# Replacements in a minibinder against an enterococcal PTS EIIB protein

The target is a PTS EIIB type-4 domain-containing protein from Enterococcus.

Target sequence: MGNIKLVRIDSRLIHGQVITKWIPITGSKTVIIIDDELYKDDFMGQIYASAAPKGVKCSILSVNEAIKRLQEDRLSEGNTMILFQDIENCYQAFKKGFTFNDLQLGELPKKGERINVFKAISFDLSEALKLKEISDSGVDVVLQPVPELSKTKLEKVLKQFKL

Starting binder sequence: PPSYYSKRIIKAFRILIEILEDQLEAFKEGGNFSSDQFEAMLDFFYGFYDEIANSSYEEEFLEELKELKAELESLAERFEKQ

Computed backbone of the complex, before any changes:
Amino acid sequence: MGNIKLVRIDSRLIHGQVITKWIPITGSKTVIIIDDELYKDDFMGQIYASAAPKGVKCSILSVNEAIKRLQEDRLSEGNTMILFQDIENCYQAFKKGFTFNDLQLGELPKKGERINVFKAISFDLSEALKLKEISDSGVDVVLQPVPELSKTKLEKVLKQFKL
Amino acid sequence: PPSYYSKRIIKAFRILIEILEDQLEAFKEGGNFSSDQFEAMLDFFYGFYDEIANSSYEEEFLEELKELKAELESLAERFEKQ
């Protein structure tokens, strides 16, 4: 696991709260976006990677490449932050064997069948079940869109789905 | 309505403008962002805009590009006043 300081789900990925708040607070020198679609899309990938401030390396990996690097103990370099764009991408990585101890939910906009569960965070029942599976495996799942707010445990918001 | 490819370009430009805004904010607060990085991103944006504007005849797409270029110009003006 190296020096992984944060594993966060954020629909804006690196731009937004990550670049303005979370990179400075965590002292991250490396940001890794795990996203199969961005991994294949060099144009969009370069745009997201360009957000990295001076002295911060931003890389985009497929799920399989991230797992390979984790298994070979070469995923992290210095203080490292892991980003997923949505719950589905995080869940796919989890099911394929990507391991982490903590998961922070950030901004997830209301769309489709999602309901707003906490501040700027929305998800639907299918997503709630995936998060519950991750939490039941021993991962500490919290909701914290911005650093100024206290962490909210996943269990508190899962009650809205009677889970 | 713009093609799927054109919609992706609009999205890319919106994201890039948001990145530049965040970098400008970080620069004002003494972060690890340089004016050279900002200017390089502007040069990339203007070059890419010129190429796309000369190669498309989709009127709604070109109108949105023009609006994005105006937003970029406003942002560049704010940066120069730093």

All structures and binding effects described here are inferred by computation rather than observed in experiments.

## E18S, I19H and E25D

Consider the binder replacements E18S, I19H and E25D. Relative to the reference (the best design so far, initially the starting binder), predicted affinity is lowered. In the reference, binder E18 and I19 both lie against target H15, and I19 also reaches target I47 and A51. E25, on the same first helix, has no stable contact. The variant cannot be placed reliably on the target, and the loss cannot be assigned to any one replacement.

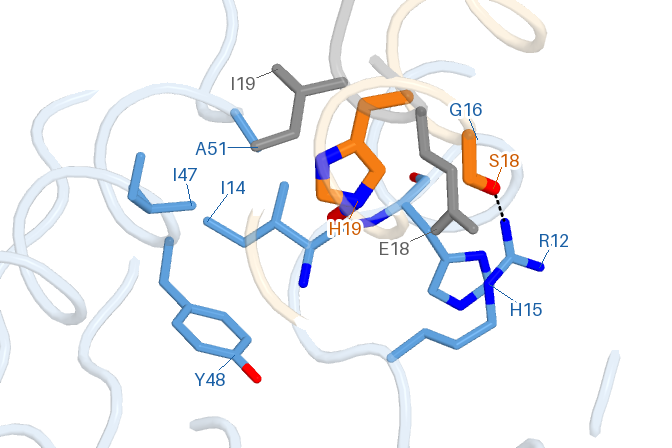
Binder I19H and E18S near target H15, I47 and A51, with old side chains in gray, new ones in orange and target residues in blue. Here and below, any dashes link polar atoms that lie close in one sampled model; some don't hold up in repeat predictions, and the text doesn't count them.

## G31A

Carrying G31A, the binder is predicted to engage the target about as before. Neither glycine nor alanine at this loop position makes a lasting target contact, so the added methyl group appears tolerated but unused. The reference is unchanged.

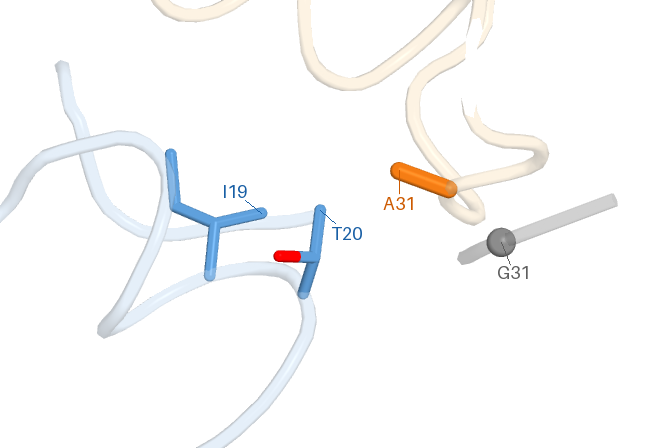
Binder G31A with target I19 and T20.

## E18P, I19T and Q23M

The variant bearing E18P, I19T and Q23M underperforms the reference in the predictions. All three lie in the first helix, where binder E18 and I19 meet target H15 and binder Q23 grazes target I19, S50 and A51. No dependable complex emerges. Proline may disturb the helix and threonine offers less nonpolar surface than isoleucine, but these effects are not separated.

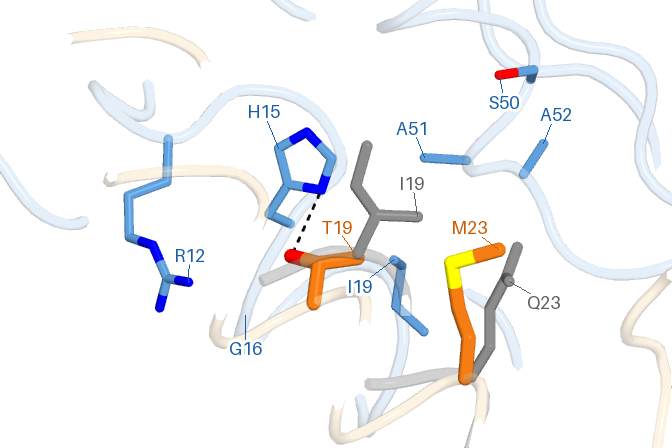
Binder I19T and Q23M near target H15, I19, S50 and A51.

## I19Q

Once I19Q is made, the binder is expected to grip the target more loosely than the reference does. The isoleucine rests against target H15, I47 and A51, whereas the glutamine variant has no well-defined placement. A polar amide is plausibly a poor match for this largely nonpolar patch.

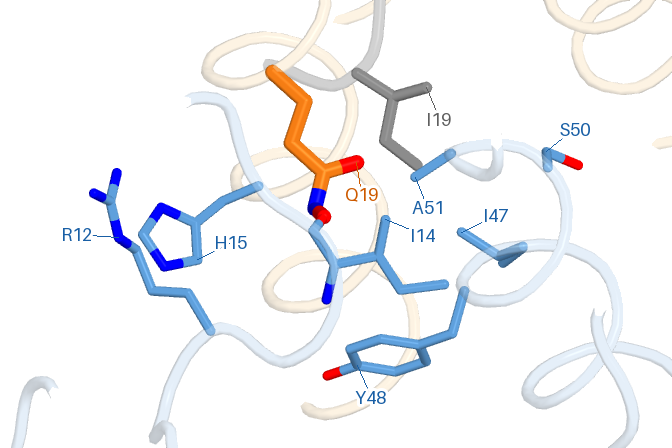
Binder I19Q near target H15, I47 and A51.

## E18S

Consider E18S alone, which tends to worsen predicted binding. Binder E18 lies against target H15, and with serine the binding arrangement becomes uncertain. Serine may be too short to cover the histidine, and it also favors a helix less than glutamate does.

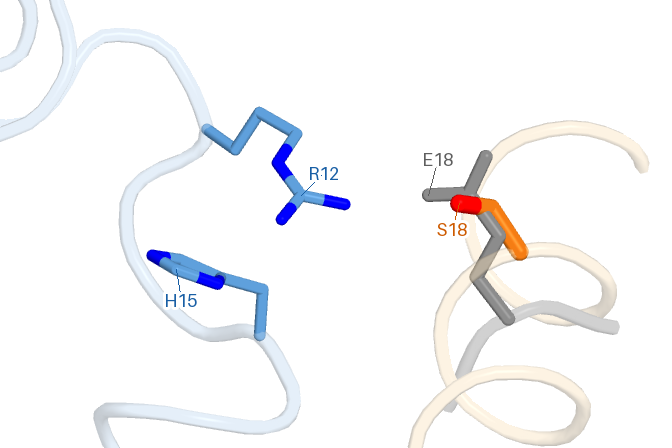
Binder E18S with target R12 and H15.

## E25L, F33L and M41F

With E25L, F33L and M41F, the modelled association seems to deteriorate. Of these binder positions, only M41, in the second helix, has a steady contact in the reference, with target S50. The variant's position on the target is unresolved. A rigid ring may fit less easily than flexible methionine, although either leucine could also be responsible.

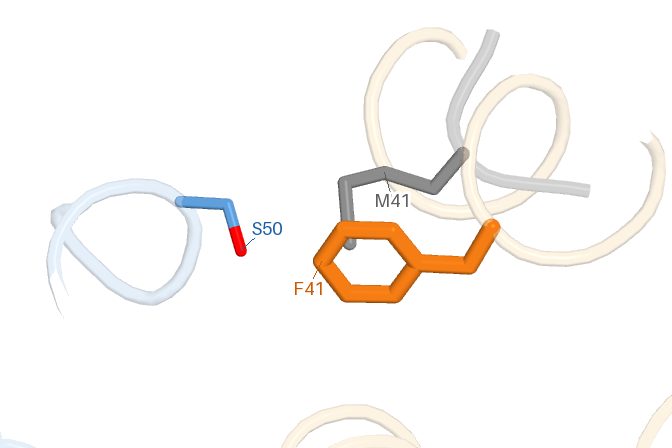
Binder M41F beside target S50.

## N32Q

Consider N32Q. Relative to the reference, computed affinity is neither raised nor lowered. This binder loop residue only brushes target K54, with either the shorter or the longer amide. Binder F44 gains a contact with target F43 without evident benefit, and the replacement is not kept.

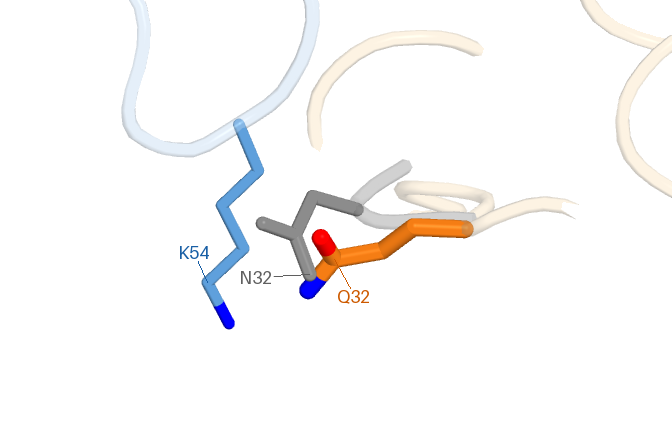
Binder N32Q beside target K54.

## I19L

Carrying I19L, the binder is predicted to engage the target less readily. The isoleucine's contacts with target H15, I47 and A51 give way to a complex that cannot be modelled with confidence. Leucine matches isoleucine in size and nonpolar character but branches farther from the backbone. Together with I19Q, this suggests that the site depends on shape as well as hydrophobicity.

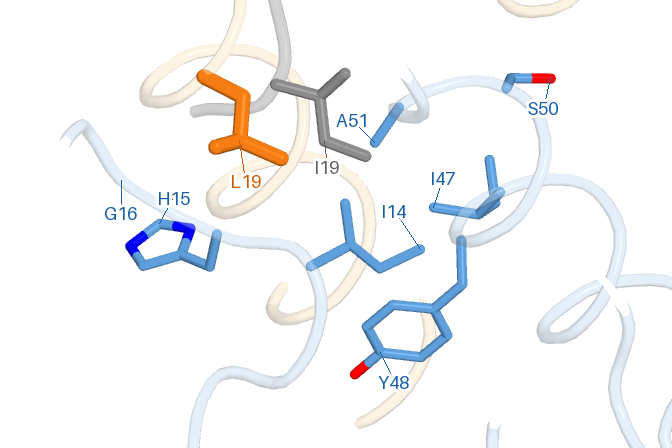
Binder I19L near target H15, I47 and A51.

## Q23R

The variant bearing Q23R is computed to underperform the reference. Binder Q23 makes only light contact with target I19, S50 and A51, yet arginine leaves the binder without a reliable placement. Such light contacts do not explain the loss, though a long, charged side chain may be hard to accommodate beside these uncharged residues.

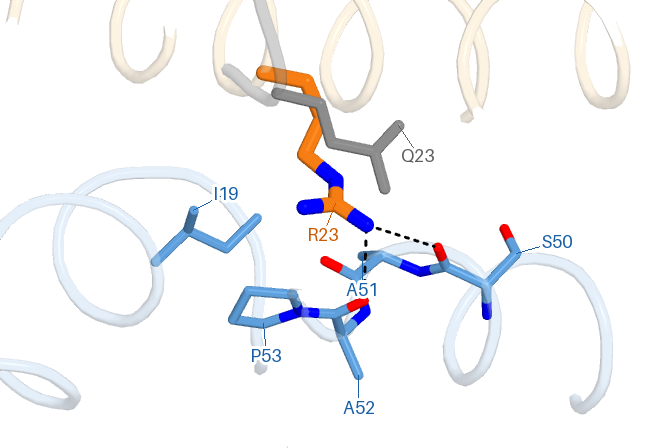
Binder Q23R near target I19, S50 and A51.

## D22S

Once D22S is made, the binder is expected to grip the target about as tightly as the reference does. Binder D22, in the first helix, hydrogen-bonds to the backbone of target G16 and lies against target T20. Serine instead touches target H15, which binder I19 ceases to contact. The hydrogen bond therefore appears dispensable here. The reference keeps aspartate.

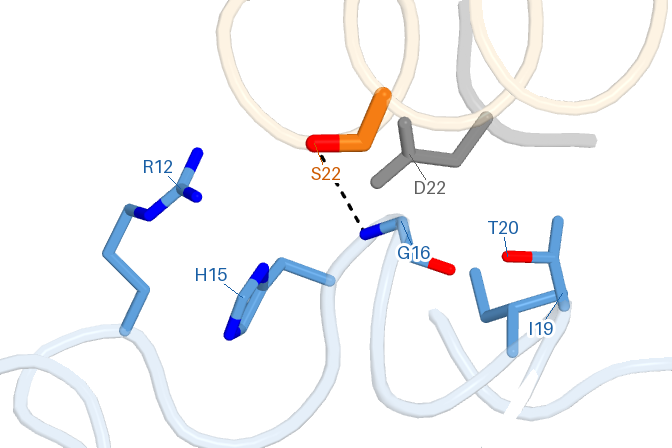
Binder D22S near target H15, G16 and T20.

## Q23D

Consider Q23D, which tends to worsen predicted binding. Glutamine skims target I19, S50 and A51, while the aspartate variant yields no trustworthy complex. Both a positive and a negative side chain have now fared poorly at this binder position, consistent with a preference for a neutral one.

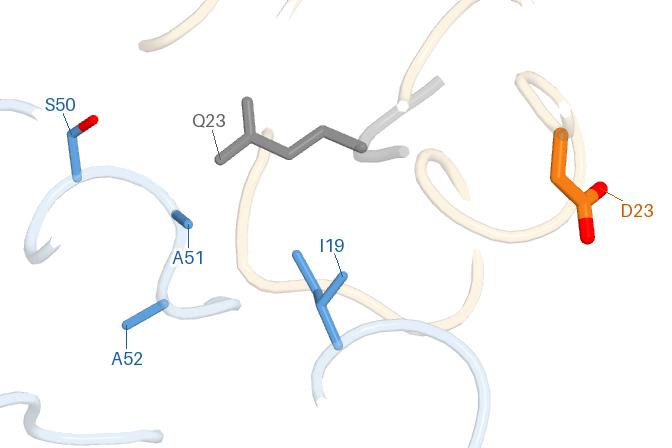
Binder Q23D, with the variant laid onto the earlier design's pose, near target I19, S50 and A51.

## I15V, S34N and F38R

With I15V, S34N and F38R, the modelled association seems to improve, and this variant becomes the reference. In the first helix, V15 retains the isoleucine's contacts with target I47 and Y48 and adds target M44. In the binder loop, N34 reaches target K54, where serine had no steady partner. Position 38, in the second helix, has no stable target contact before or after.

Elsewhere, binder N32 gains a hydrogen bond to the backbone of target K54, binder Q37 meets target S50, and binder F44 meets target F43. Binder I19 loses target H15, binder M41 loses target S50, and binder D22 loses its hydrogen bond to target G16. The smaller valine may let the helix settle differently, but the gain belongs to the three replacements together.

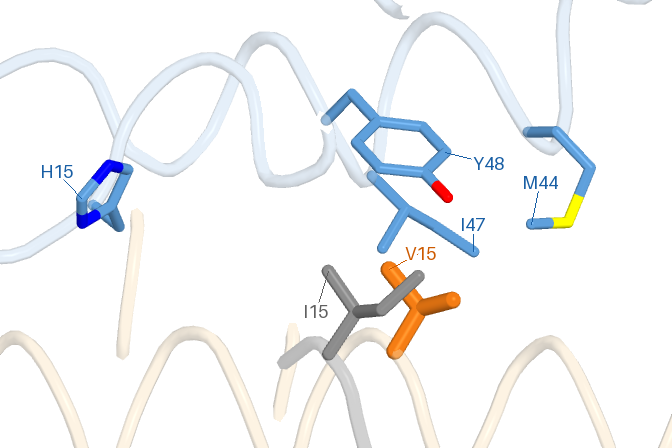
Binder I15V near target M44, I47 and Y48.

## E63K

Consider E63K. Relative to the reference, predicted affinity is raised, and the replacement is carried forward. Neither side chain at this third-helix position steadily contacts the target. However, binder I19 regains target H15, binder A26 meets target T20, and the hydrogen bond from binder N32 to target K54 now joins backbone to backbone. The effect is presumably indirect, perhaps through the binder's charge balance or helix packing.

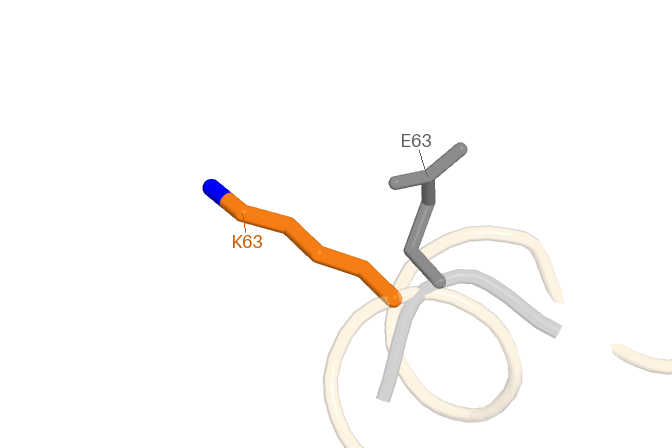
Binder E63K, with no target residue close enough to be drawn.

## F44Y

Carrying F44Y, the binder is predicted to engage the target far less readily, and the reference stands. Both rings at this second-helix position lie against target F43, and the only contact lost is between binder I19 and target H15. The added hydroxyl may be awkward in these particular surroundings, but the contacts do not account for so large a loss.

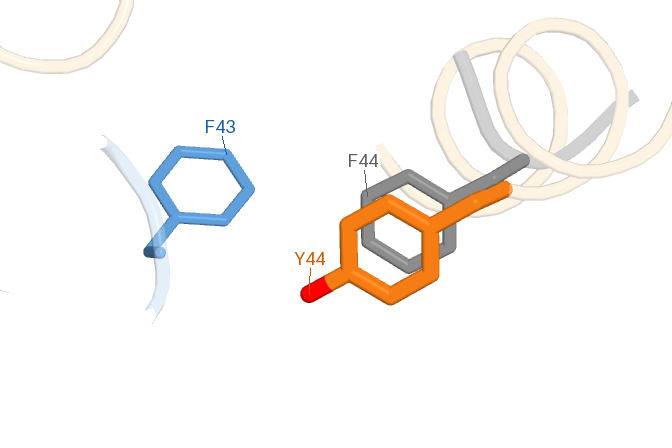
Binder F44Y beside target F43.

## A12T, L16I and N34Y

The variant bearing A12T, L16I and N34Y falls far short of the reference in the predictions. In the first helix, T12 keeps the alanine's contact with target F43 and adds target I47, which I16 also meets more fully than leucine did. In the loop, Y34 loses the asparagine's contact with target K54.

The binder shifts on the target. Its M41 regains target S50, but its Q23 loses hydrogen bonds to the backbone of target S50 and A51, and its N32 loses the backbone bond to target K54. Extra nonpolar contact apparently does not compensate for these polar links, although no single replacement can be blamed.

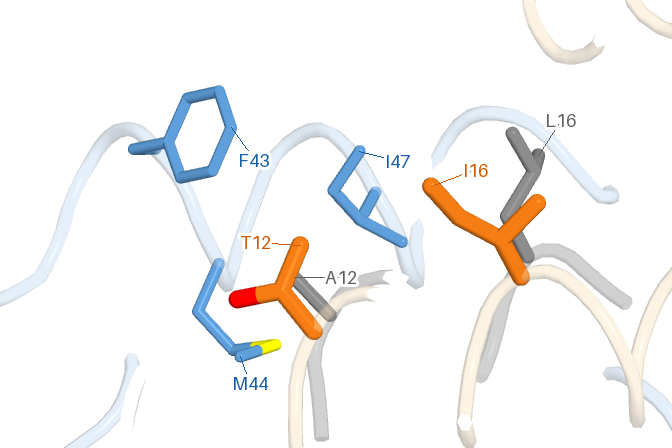
Binder A12T and L16I near target F43, M44 and I47.

## F13L, F33I and E58D

Once F13L, F33I and E58D are made, the binder is expected to grip the target much more loosely than the reference does. In this reference, binder F33 extends from its loop onto target I19, A52 and P53, while binder F13 and E58 have no steady target partners. The variant cannot be positioned with any certainty. Losing the broad ring at position 33 is a plausible cause, but the other replacements could affect the binder's fold.

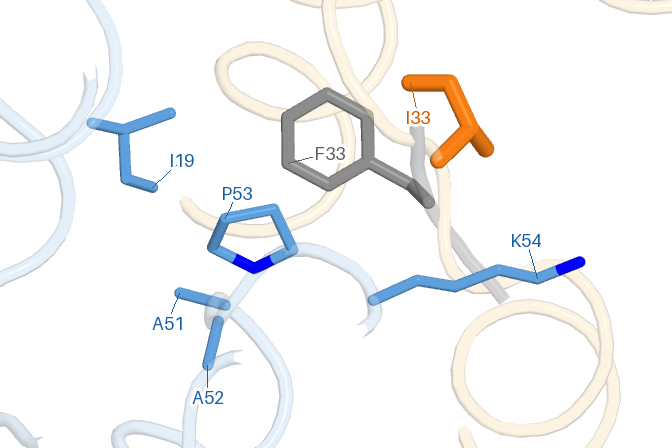
Binder F33I, with the variant laid onto the earlier design's pose, near target I19, A52 and P53.

## R8H, F44Y and F48K

Consider R8H, F44Y and F48K, which together tend to improve predicted binding and are retained. In the first helix, R8 forms a salt bridge with target D41 and touches target F43. H8 hydrogen-bonds to D41 instead and lies against both target F43 and M44. In the second helix, Y44 maintains the contact with target F43, while K48 gives up the phenylalanine's marginal contact with it.

F44Y alone was strongly unfavorable in the predictions, so its effect evidently depends on context. Replacing F48, one helical turn away, may give the hydroxyl more room or more polar surroundings, but the contributions of H8 and K48 are not isolated.

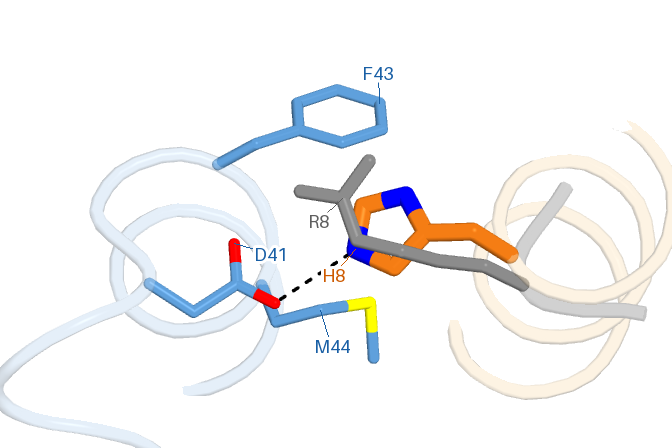
Binder R8H near target D41, F43 and M44.

## The final design and the target's preferences

The best design carries R8H, I15V, S34N, F38R, F44Y, F48K and E63K. It is predicted to bind far better than the starting binder, with a confidently modelled interface.

Final binder sequence: PPSYYSKHIIKAFRVLIEILEDQLEAFKEGGNFNSDQREAMLDYFYGKYDEIANSSYEEEFLKELKELKAELESLAERFEKQ

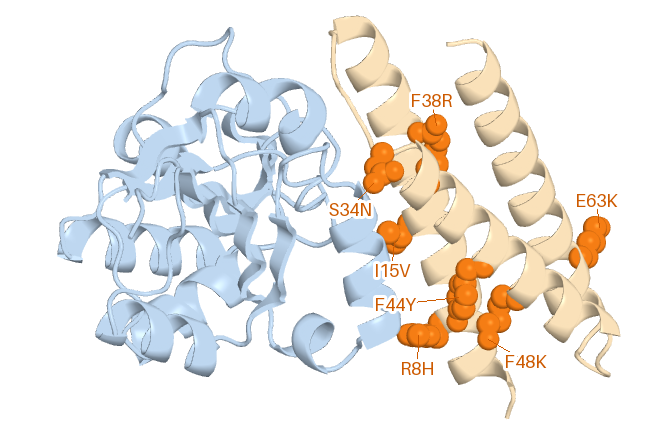
The final complex, with the target in pale blue, the binder in pale orange and side chains that differ from the start as orange spheres.

The predictions favor nonpolar coverage of target F43, M44, I47, Y48 and A51. The binder supplies this through small A12, branched V15 and I19, flexible M41, and aromatic Y44 and F45. Isoleucine at binder position 19 is preferred even over leucine. Binder F33 covers target I19, A52 and P53, and both variants that replace its ring, each alongside other changes, fare worse.

Around this core, the favored design places polar groups. Binder H8 hydrogen-bonds to target D41, and neutral Q23 to the backbone of target A51. Binder N32 pairs backbones with target K54, with N34 alongside. Binder D22 bonds to the backbone of target G16 and forms a salt bridge with target R12, although serine was tolerated there earlier.

The predictions disfavor shortening binder E18 to serine, placing a charge at position 23, introducing Y44 without its accompanying replacements, and adding nonpolar contact at the expense of hydrogen bonds to the target backbone.